The starting design was a 118-residue nanobody directed against a bacterial VapC ribonuclease.

Target sequence: MILDTSGLLAAIDSDQRSHAAARRAIEADGGPFILSPFVLAELDYLLATRVGRGAQLALLDEVGRGAYRLERFTATDVARATEVLRRYEDLDLGLTDASNVVLSRRHGVSDILTLDERHFRVLSAAENRPFRLLPADL

Starting nanobody: EVQLVESGGGLVQAGGSLRLSCAASGFTFKDSLMGWYRQAPGKQRVVVASITMIGARYYPDSVKGRFTISRDNAKNTVYLQMNSLKPEDTAVYYCAKIGSDPDHPDHWGQGTQVTVSS

Backbone model:
Amino acid sequence: MILDTSGLLAAIDSDQRSHAAARRAIEADGGPFILSPFVLAELDYLLATRVGRGAQLALLDEVGRGAYRLERFTATDVARATEVLRRYEDLDLGLTDASNVVLSRRHGVSDILTLDERHFRVLSAAENRPFRLLPADL
Amino acid sequence: EVQLVESGGGLVQAGGSLRLSCAASGFTFKDSLMGWYRQAPGKQRVVVASITMIGARYYPDSVKGRFTISRDNAKNTVYLQMNSLKPEDTAVYYCAKIGSDPDHPDHWGQGTQVTVSS
Repeated sequence: MILDTSGLLAAIDSDQRSHAAARRAIEADGGPFILSPFVLAELDYLLATRVGRGAQLALLDEVGRGAYRLERFTATDVARATEVLRRYEDLDLGLTDASNVVLSRRHGVSDILTLDERHFRVLSAAENRPFRLLPADL
Repeated sequence: EVQLVESGGGLVQAGGSLRLSCAASGFTFKDSLMGWYRQAPGKQRVVVASITMIGARYYPDSVKGRFTISRDNAKNTVYLQMNSLKPEDTAVYYCAKIGSDPDHPDHWGQGTQVTVSS
């Protein structure tokens, strides 16, 4: 399962409408839980500003312990992400969304924890397959 | 001030099931990595399940498929469902709040005895 920013925020922040559904999707999955470094940076900011420093530090502690698969992202991976951005230039994608596509292709994984249906319904996962958007597609 | 109170232990025949509960207080439960550990007589405490703040679950091979950890953040409670119990599962079971080092959790409960008879 690929962990996107909006899906992780929903799983952490109990004020999110999709909180219970996001947690059920994670609990039903056997892993690995694939984490882009760009998703981690976005979530660090959102937790600090919207949820609280306790949740921010708790997530960082879990990542540092290896509870999630924090992926390396090299210059070659940035070039692959740029190809995604150019291919889908009409979607107003950021590097974070493109990094999840790169990681989907690296691992052959099409399951993504996200609330961003506008982007990930259009984006192709590994081998040009559609993403399976969790929790929506449970 | 951190308190972890286990319940649900007891005597059960091999092949049976038990559900352990751990009531937590004195910390922000929703932000905590929680685990179940066990200690057989003369052995070290070892992890048998852990659950992250987002609900990701981990098990050693010895219990995988038989044990299920879950949490209820509204009730500040973590559970261990133990199925297909074996005499080797006989131990004191501890609820733990795990910090930066899973070998040395920040806090332990008092433990609950689980005894599996053949």

All complexes were modelled, so the structures and binding outcomes are predictions rather than measurements. Numbering is sequential along each chain and follows no antibody scheme. Residues belong to the binder unless assigned to the target.

The nanobody sat against a largely helical surface. In CDR2, M53 and I54 lay against a mostly nonpolar patch that included target L8, I12, I26 and A58. T52 hydrogen-bonded to target Y68, while R57 and Y58 bonded to the target backbone. CDR1 met target A55 and R65, and CDR3 also reached that arginine.

## Mutant 1: L33A

L33 in CDR1 rested against target R65. Relative to the starting design, L33A was predicted to favor complex formation. The alanine only grazed target E62 and R65, but I98 now met target R65 and D31 reached target G54. Removing bulk probably let neighboring residues settle closer. This mutant became the running best.

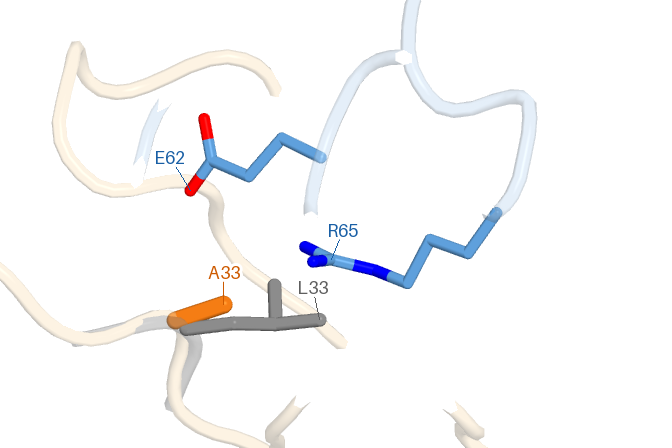
L33A beside target E62 and R65, with the old side chain gray, the new one orange and target residues blue. These views use one predicted model apiece and draw its polar contacts as dashes; the description keeps to bonds found in a majority of the models.

## Mutant 2: D31V

D31 in CDR1 touched target G54 and A55, hydrogen-bonding to the latter's backbone. Under D31V, the modelled interface became neither stronger nor weaker. Valine retained only the packing against target A55, while K30 gained a hydrogen bond to target S14, possibly offsetting the loss. The swap was not kept.

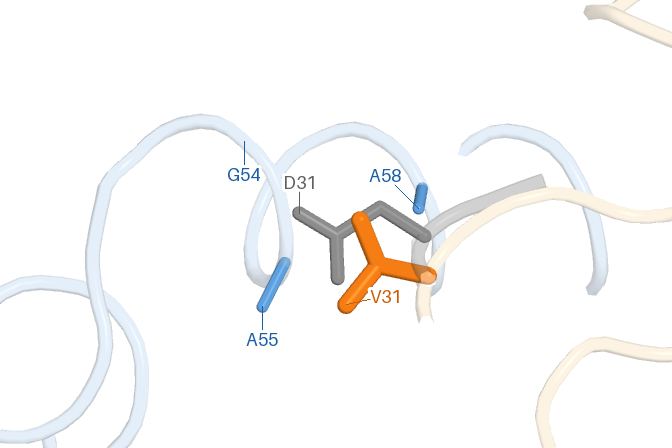
D31V near target G54, A55 and A58.

## Mutant 3: R57K

R57 in CDR2 lay against target E27 and bonded to its backbone. Under R57K, predicted affinity hardly moved. Lysine preserved the charge and packing without the hydrogen bond, suggesting that this bond contributed little. Arginine was retained.

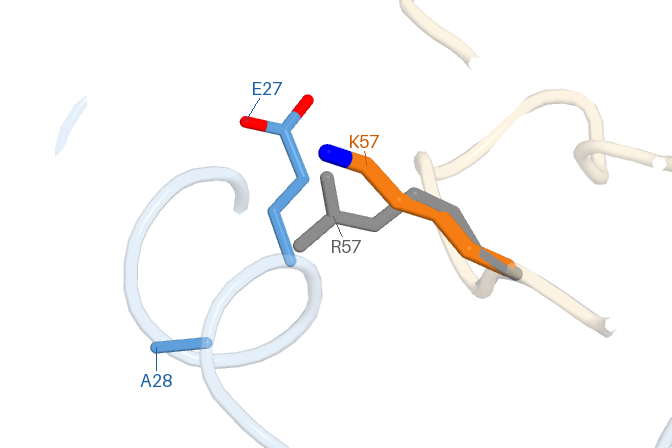
R57K beside target E27 and A28.

## Mutant 4: S100G

S100 in CDR3 only brushed target D61 and R65. With S100G in place, computed binding was about the same as for the running best. Glycine remained equally peripheral, so the hydroxyl apparently did little at the interface. The running best was unchanged.

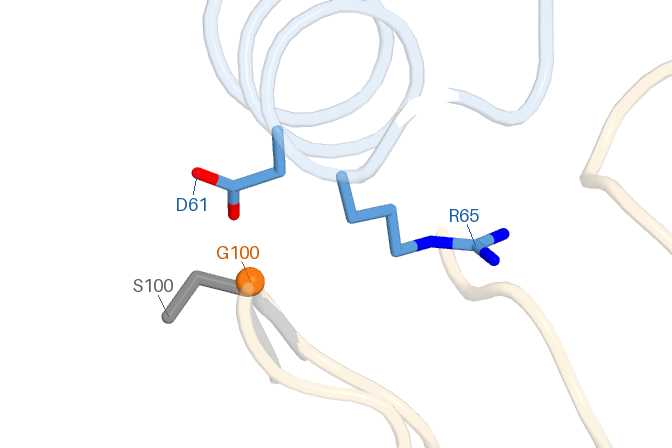
S100G near target D61 and R65.

## Mutant 5: A33W, A56W and S100W

A56 in CDR2 touched target F33, while A33 and S100 made only glancing contacts around target R65. With tryptophan at all three positions, the mutant looked like a large step backward in the predictions. No reliable binding arrangement emerged. Crowding was a plausible cause, but no single swap could be blamed, and all were dropped.

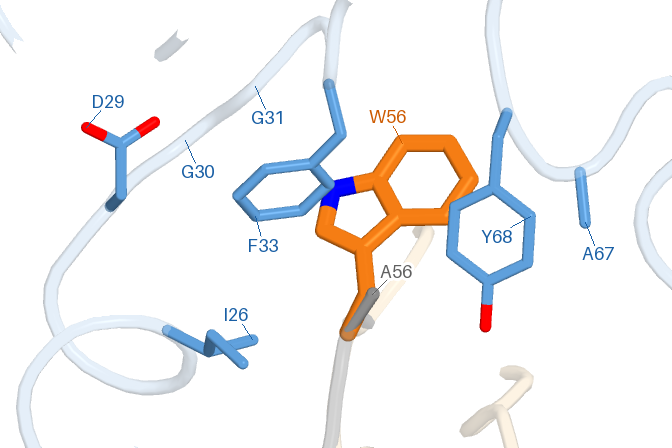
A56W among target residues including I26, F33, A67 and Y68.

## Mutant 6: A56L

This swap enlarged the alanine facing target F33, a strand residue. Relative to the running best, A56L was predicted to disfavor complex formation. Leucine additionally reached target I26 and Y68, but T52 lost its packing and hydrogen bond with target Y68, and M53 lost its packing against target E62. The larger side chain seemed to gain contacts at its neighbors' expense, and alanine stayed.

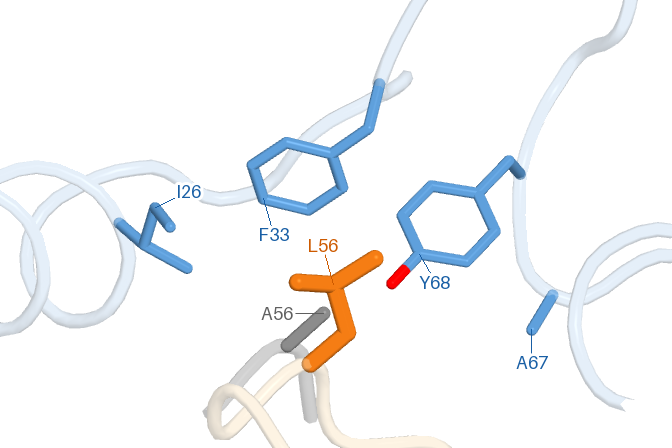
A56L with target I26, F33, A67 and Y68.

## Mutant 7: G55Q, R57T and S100D

G55 in CDR2 skimmed target R23, I26 and E27, R57 held target E27, and S100 lay at the periphery. Under these swaps, the modelled interface became weaker. Q55 hydrogen-bonded to target R23, T57 made no lasting contact, and D100 stayed marginal. I54 lost a backbone bond to target R23, and Y58 let go of target A67. CDR2 may have shifted, although the responsible swap was not isolated. None was kept.

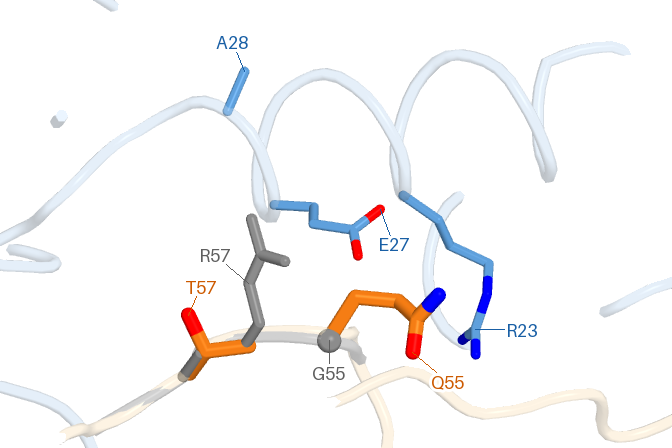
G55Q and R57T near target R23, E27 and A28.

## Mutant 8: D31A

This swap shortened the aspartate that contacted target G54 and A55. Under D31A, predicted affinity moved downward. Alanine lost both contacts, including the hydrogen bond, and scarcely reached target A58. Since valine had been tolerated without that bond, the position probably needed enough side chain to reach the helix. The swap was discarded.

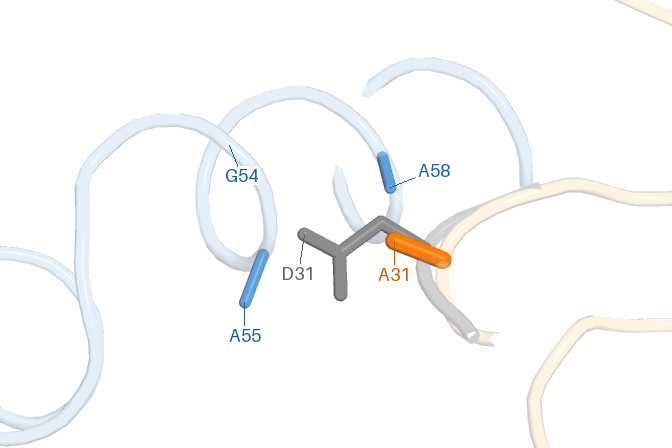
D31A near target G54, A55 and A58.

## Mutant 9: M53W

M53 in CDR2 nestled against target I12, A58 and E62, with its backbone bonded to target R23 and E62. With M53W in place, predicted binding was far weaker than for the running best. Tryptophan added target A55 and L59 to its contacts, and Y58 reached target F33. However, the backbone bond to target E62 disappeared, and D31 lost its hold on the helix. The rigid ring probably displaced CDR1 where flexible methionine had fitted. Methionine was retained.

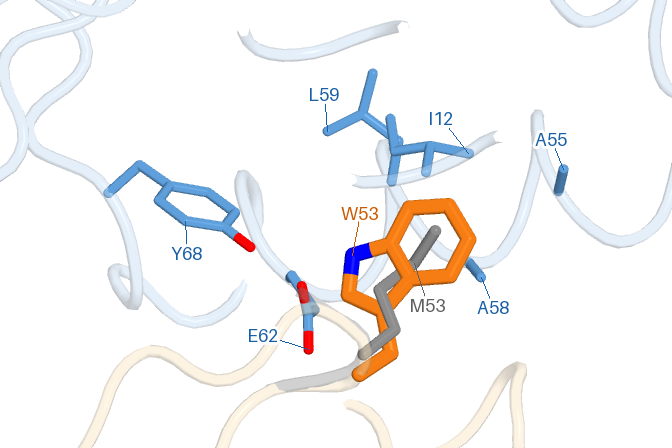
M53W among target I12, A55, A58, L59, E62 and Y68.

## Mutant 10: G99W

The backbone of G99 in CDR3 hydrogen-bonded to target R65. In the predictions, the G99W mutant looked like a step backward. That bond vanished, as did the I54 backbone bond to target R23 and the packing of D31 and Y58 against target G54 and A67, respectively. Glycine may have allowed a loop shape that helped seat the whole binder, and it stayed.

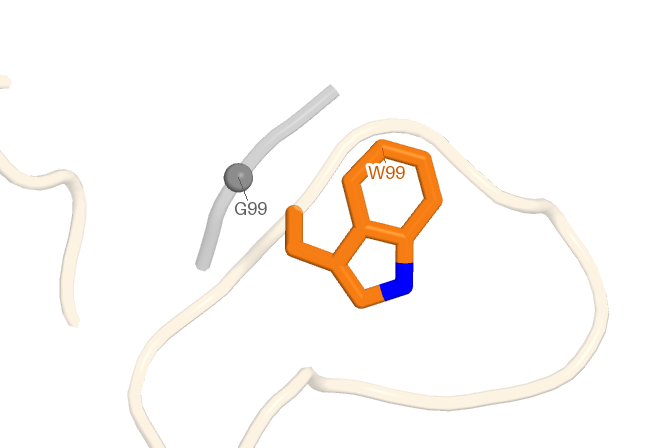
G99W, with no target residue near enough to be drawn.

## Mutant 11: Y58W

Y58 in CDR2 leaned on target A67 and bonded to its backbone. Relative to the running best, Y58W seemed to leave predicted complex formation unaffected. Tryptophan made no persistent target contact, suggesting that the tyrosine's interactions were dispensable. The swap was not carried forward.

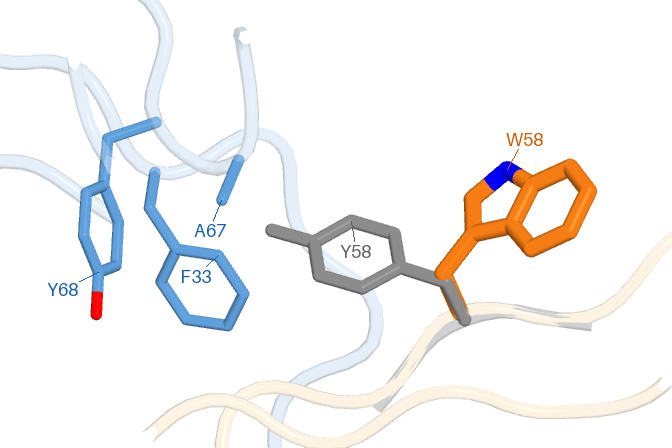
Y58W near target F33, A67 and Y68.

## Mutant 12: P102I

P102 in CDR3 sat against target R65. Under P102I, the modelled interface became stronger. Isoleucine only grazed that arginine, so the contacts did not explain the gain. Releasing proline's backbone constraint may have helped the loop. P102I joined L33A in the running best.

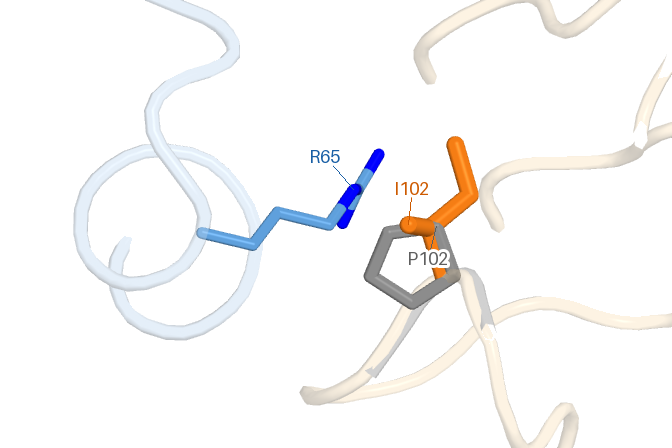
P102I beside target R65.

## Mutant 13: T52A, I54M and G99N

T52 touched target E62 and bonded to target Y68, I54 contacted target L8, A11, I12, I26 and Y68, and G99 bonded to target R65. Under the three swaps, predicted affinity moved sharply downward. All three positions lost their hydrogen bonds, methionine missed target A11 and I12, and Y58 left target A67, although S100 gained contact with target D61. The losses may have compounded, but their contributions were inseparable. The mutant was dropped.

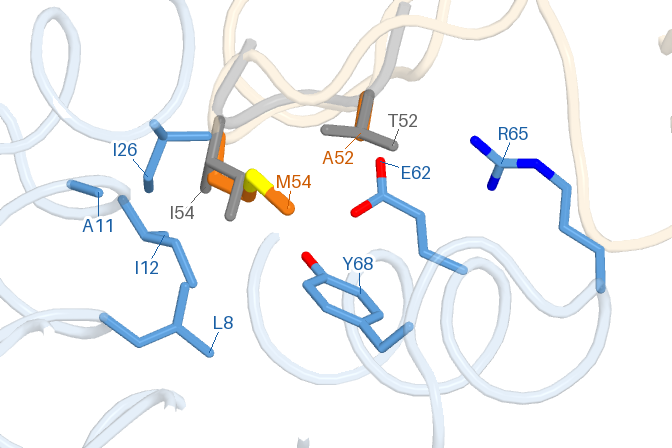
I54M and T52A with target L8, A11, I12, I26, E62, R65 and Y68.

## Mutant 14: I54K

I54 occupied the nonpolar patch around target L8, I12 and I26. With I54K in place, computed binding was far weaker than for the running best, and the binder could not be placed reliably. Burying a positive charge among nonpolar side chains, close to target R23, was probably costly. Isoleucine stayed.

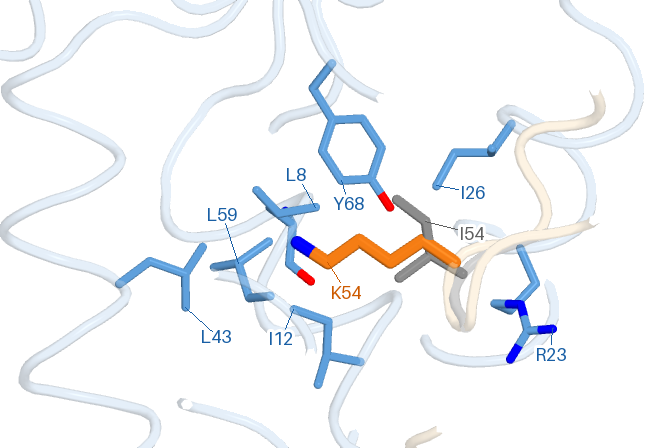
I54K laid onto the earlier design's pose, among target residues including L8, I12, R23 and I26.

## Mutant 15: A33Y, I54Y and S100K

A33 and S100 were barely within reach of the target, whereas I54 was closely surrounded by it. This mutant looked like a major setback in the predictions. Its placement was too uncertain for contacts to be assigned. Either tyrosine might have crowded the interface, and lysine might have repelled target R65, but these effects were not separated. No swap was kept.

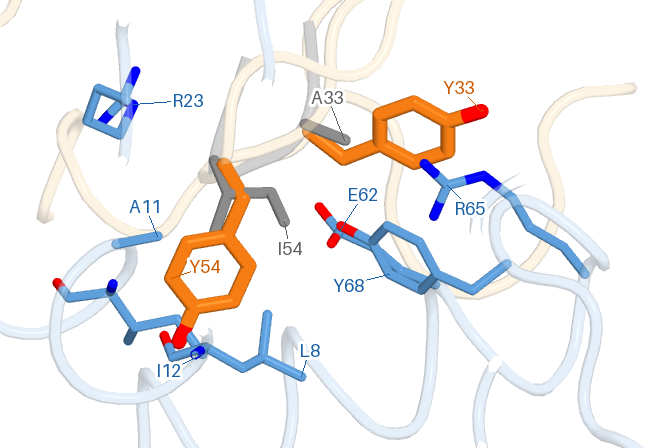
I54Y and A33Y laid onto the earlier design's pose, with target residues including L8, I12, E62, R65 and Y68.

## Mutant 16: K30E, D31Y and I102L

K30 in CDR1 had no stable target contact, D31 held target G54 and A55, and I102 brushed target R65. Relative to the running best, the combination was predicted to favor complex formation. Y31 gave up the hydrogen bond but spread across target V51, G54 and A55. E30 and L102 only skimmed target S14 and R65, respectively. Broader packing by the aromatic ring was a plausible reason, though no mutant isolated it. All three swaps entered the running best.

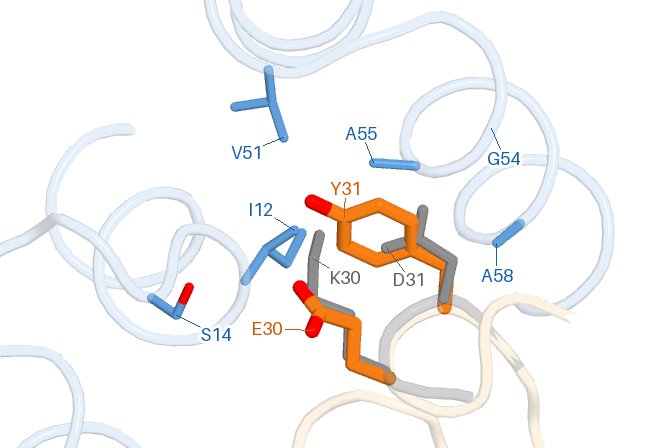
D31Y and K30E with target residues including S14, V51, G54 and A55.

## Mutant 17: G99W

In the updated running best, G99 still bonded through its backbone to target R65. Under G99W, predicted affinity fell steeply. Tryptophan instead lay against target D61 and hydrogen-bonded to it, while I54 lost contact with target L8. As in the earlier background, the disturbance apparently spread to CDR2. Glycine was retained.

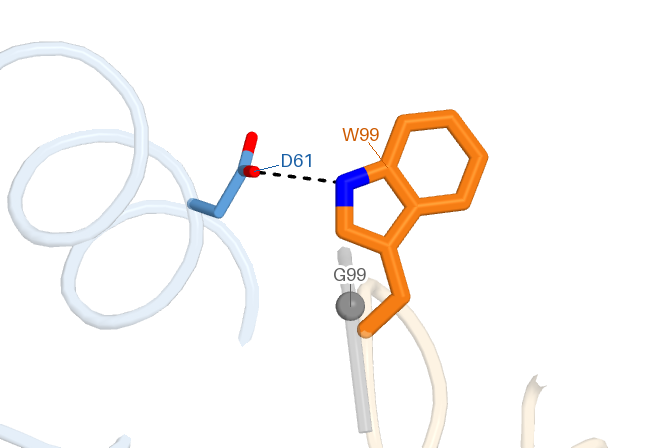
G99W beside target D61.

## Mutant 18: I54Q

I54 still filled the nonpolar patch, with its backbone bonded to target R23. Under I54Q, the modelled interface became weaker. Glutamine preserved much of the packing and hydrogen-bonded to target E62 and Y68, but lost its contacts with target I26 and R23. A56 reached target Y68, while M53 stopped packing against target E62. The new bonds probably failed to repay the cost of burying a polar amide, and the swap was dropped.

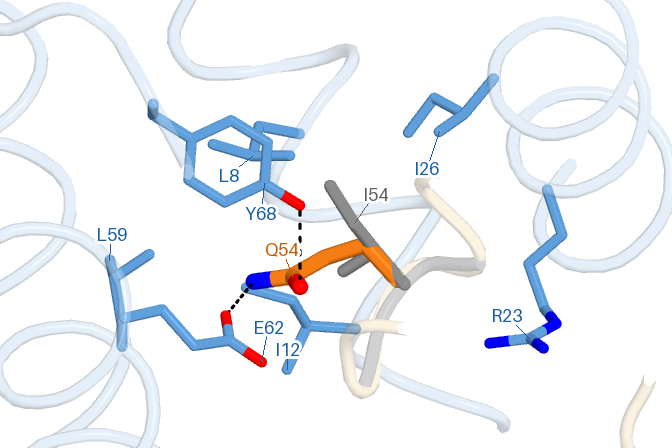
I54Q among target residues including L8, I12, I26, E62 and Y68.

## Final design and target preferences

The best design overall was mutant 16, which differed from the start by K30E, D31Y, L33A and P102L. It was predicted to bind far better than the starting design, and its interface was modelled with confidence.

Final nanobody: EVQLVESGGGLVQAGGSLRLSCAASGFTFEYSAMGWYRQAPGKQRVVVASITMIGARYYPDSVKGRFTISRDNAKNTVYLQMNSLKPEDTAVYYCAKIGSDLDHPDHWGQGTQVTVSS

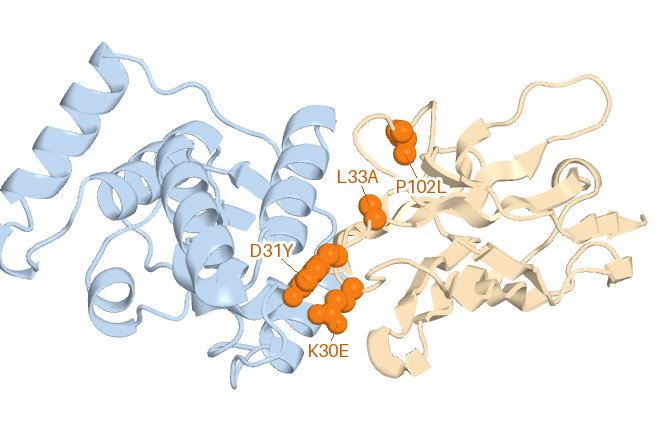
The whole final complex, with the target pale blue, the binder pale orange and side chains that differ from the start as orange spheres.

The predictions favored an interface carried by CDR2, with branched, nonpolar I54 against target L8, A11, I12, I26 and Y68, and flexible M53 alongside it. Their backbone bonds to target R23, and that of M53 to target E62, accompanied this packing. T52 supplied a hydrogen bond to target Y68, and a small residue at 56 preserved it.

Around target R65, the predictions favored alanine at 33, glycine at 99 and an aliphatic residue in place of proline at 102. Position 31 was best served by a side chain large enough to reach target A55, with tyrosine present in the best combination. Positions 57, 58 and 100 tolerated lysine, tryptophan and glycine, respectively. The changes to avoid were charge or polarity at 54 and added bulk at 53, 56 or 99, where predicted binding weakened even when new contacts formed.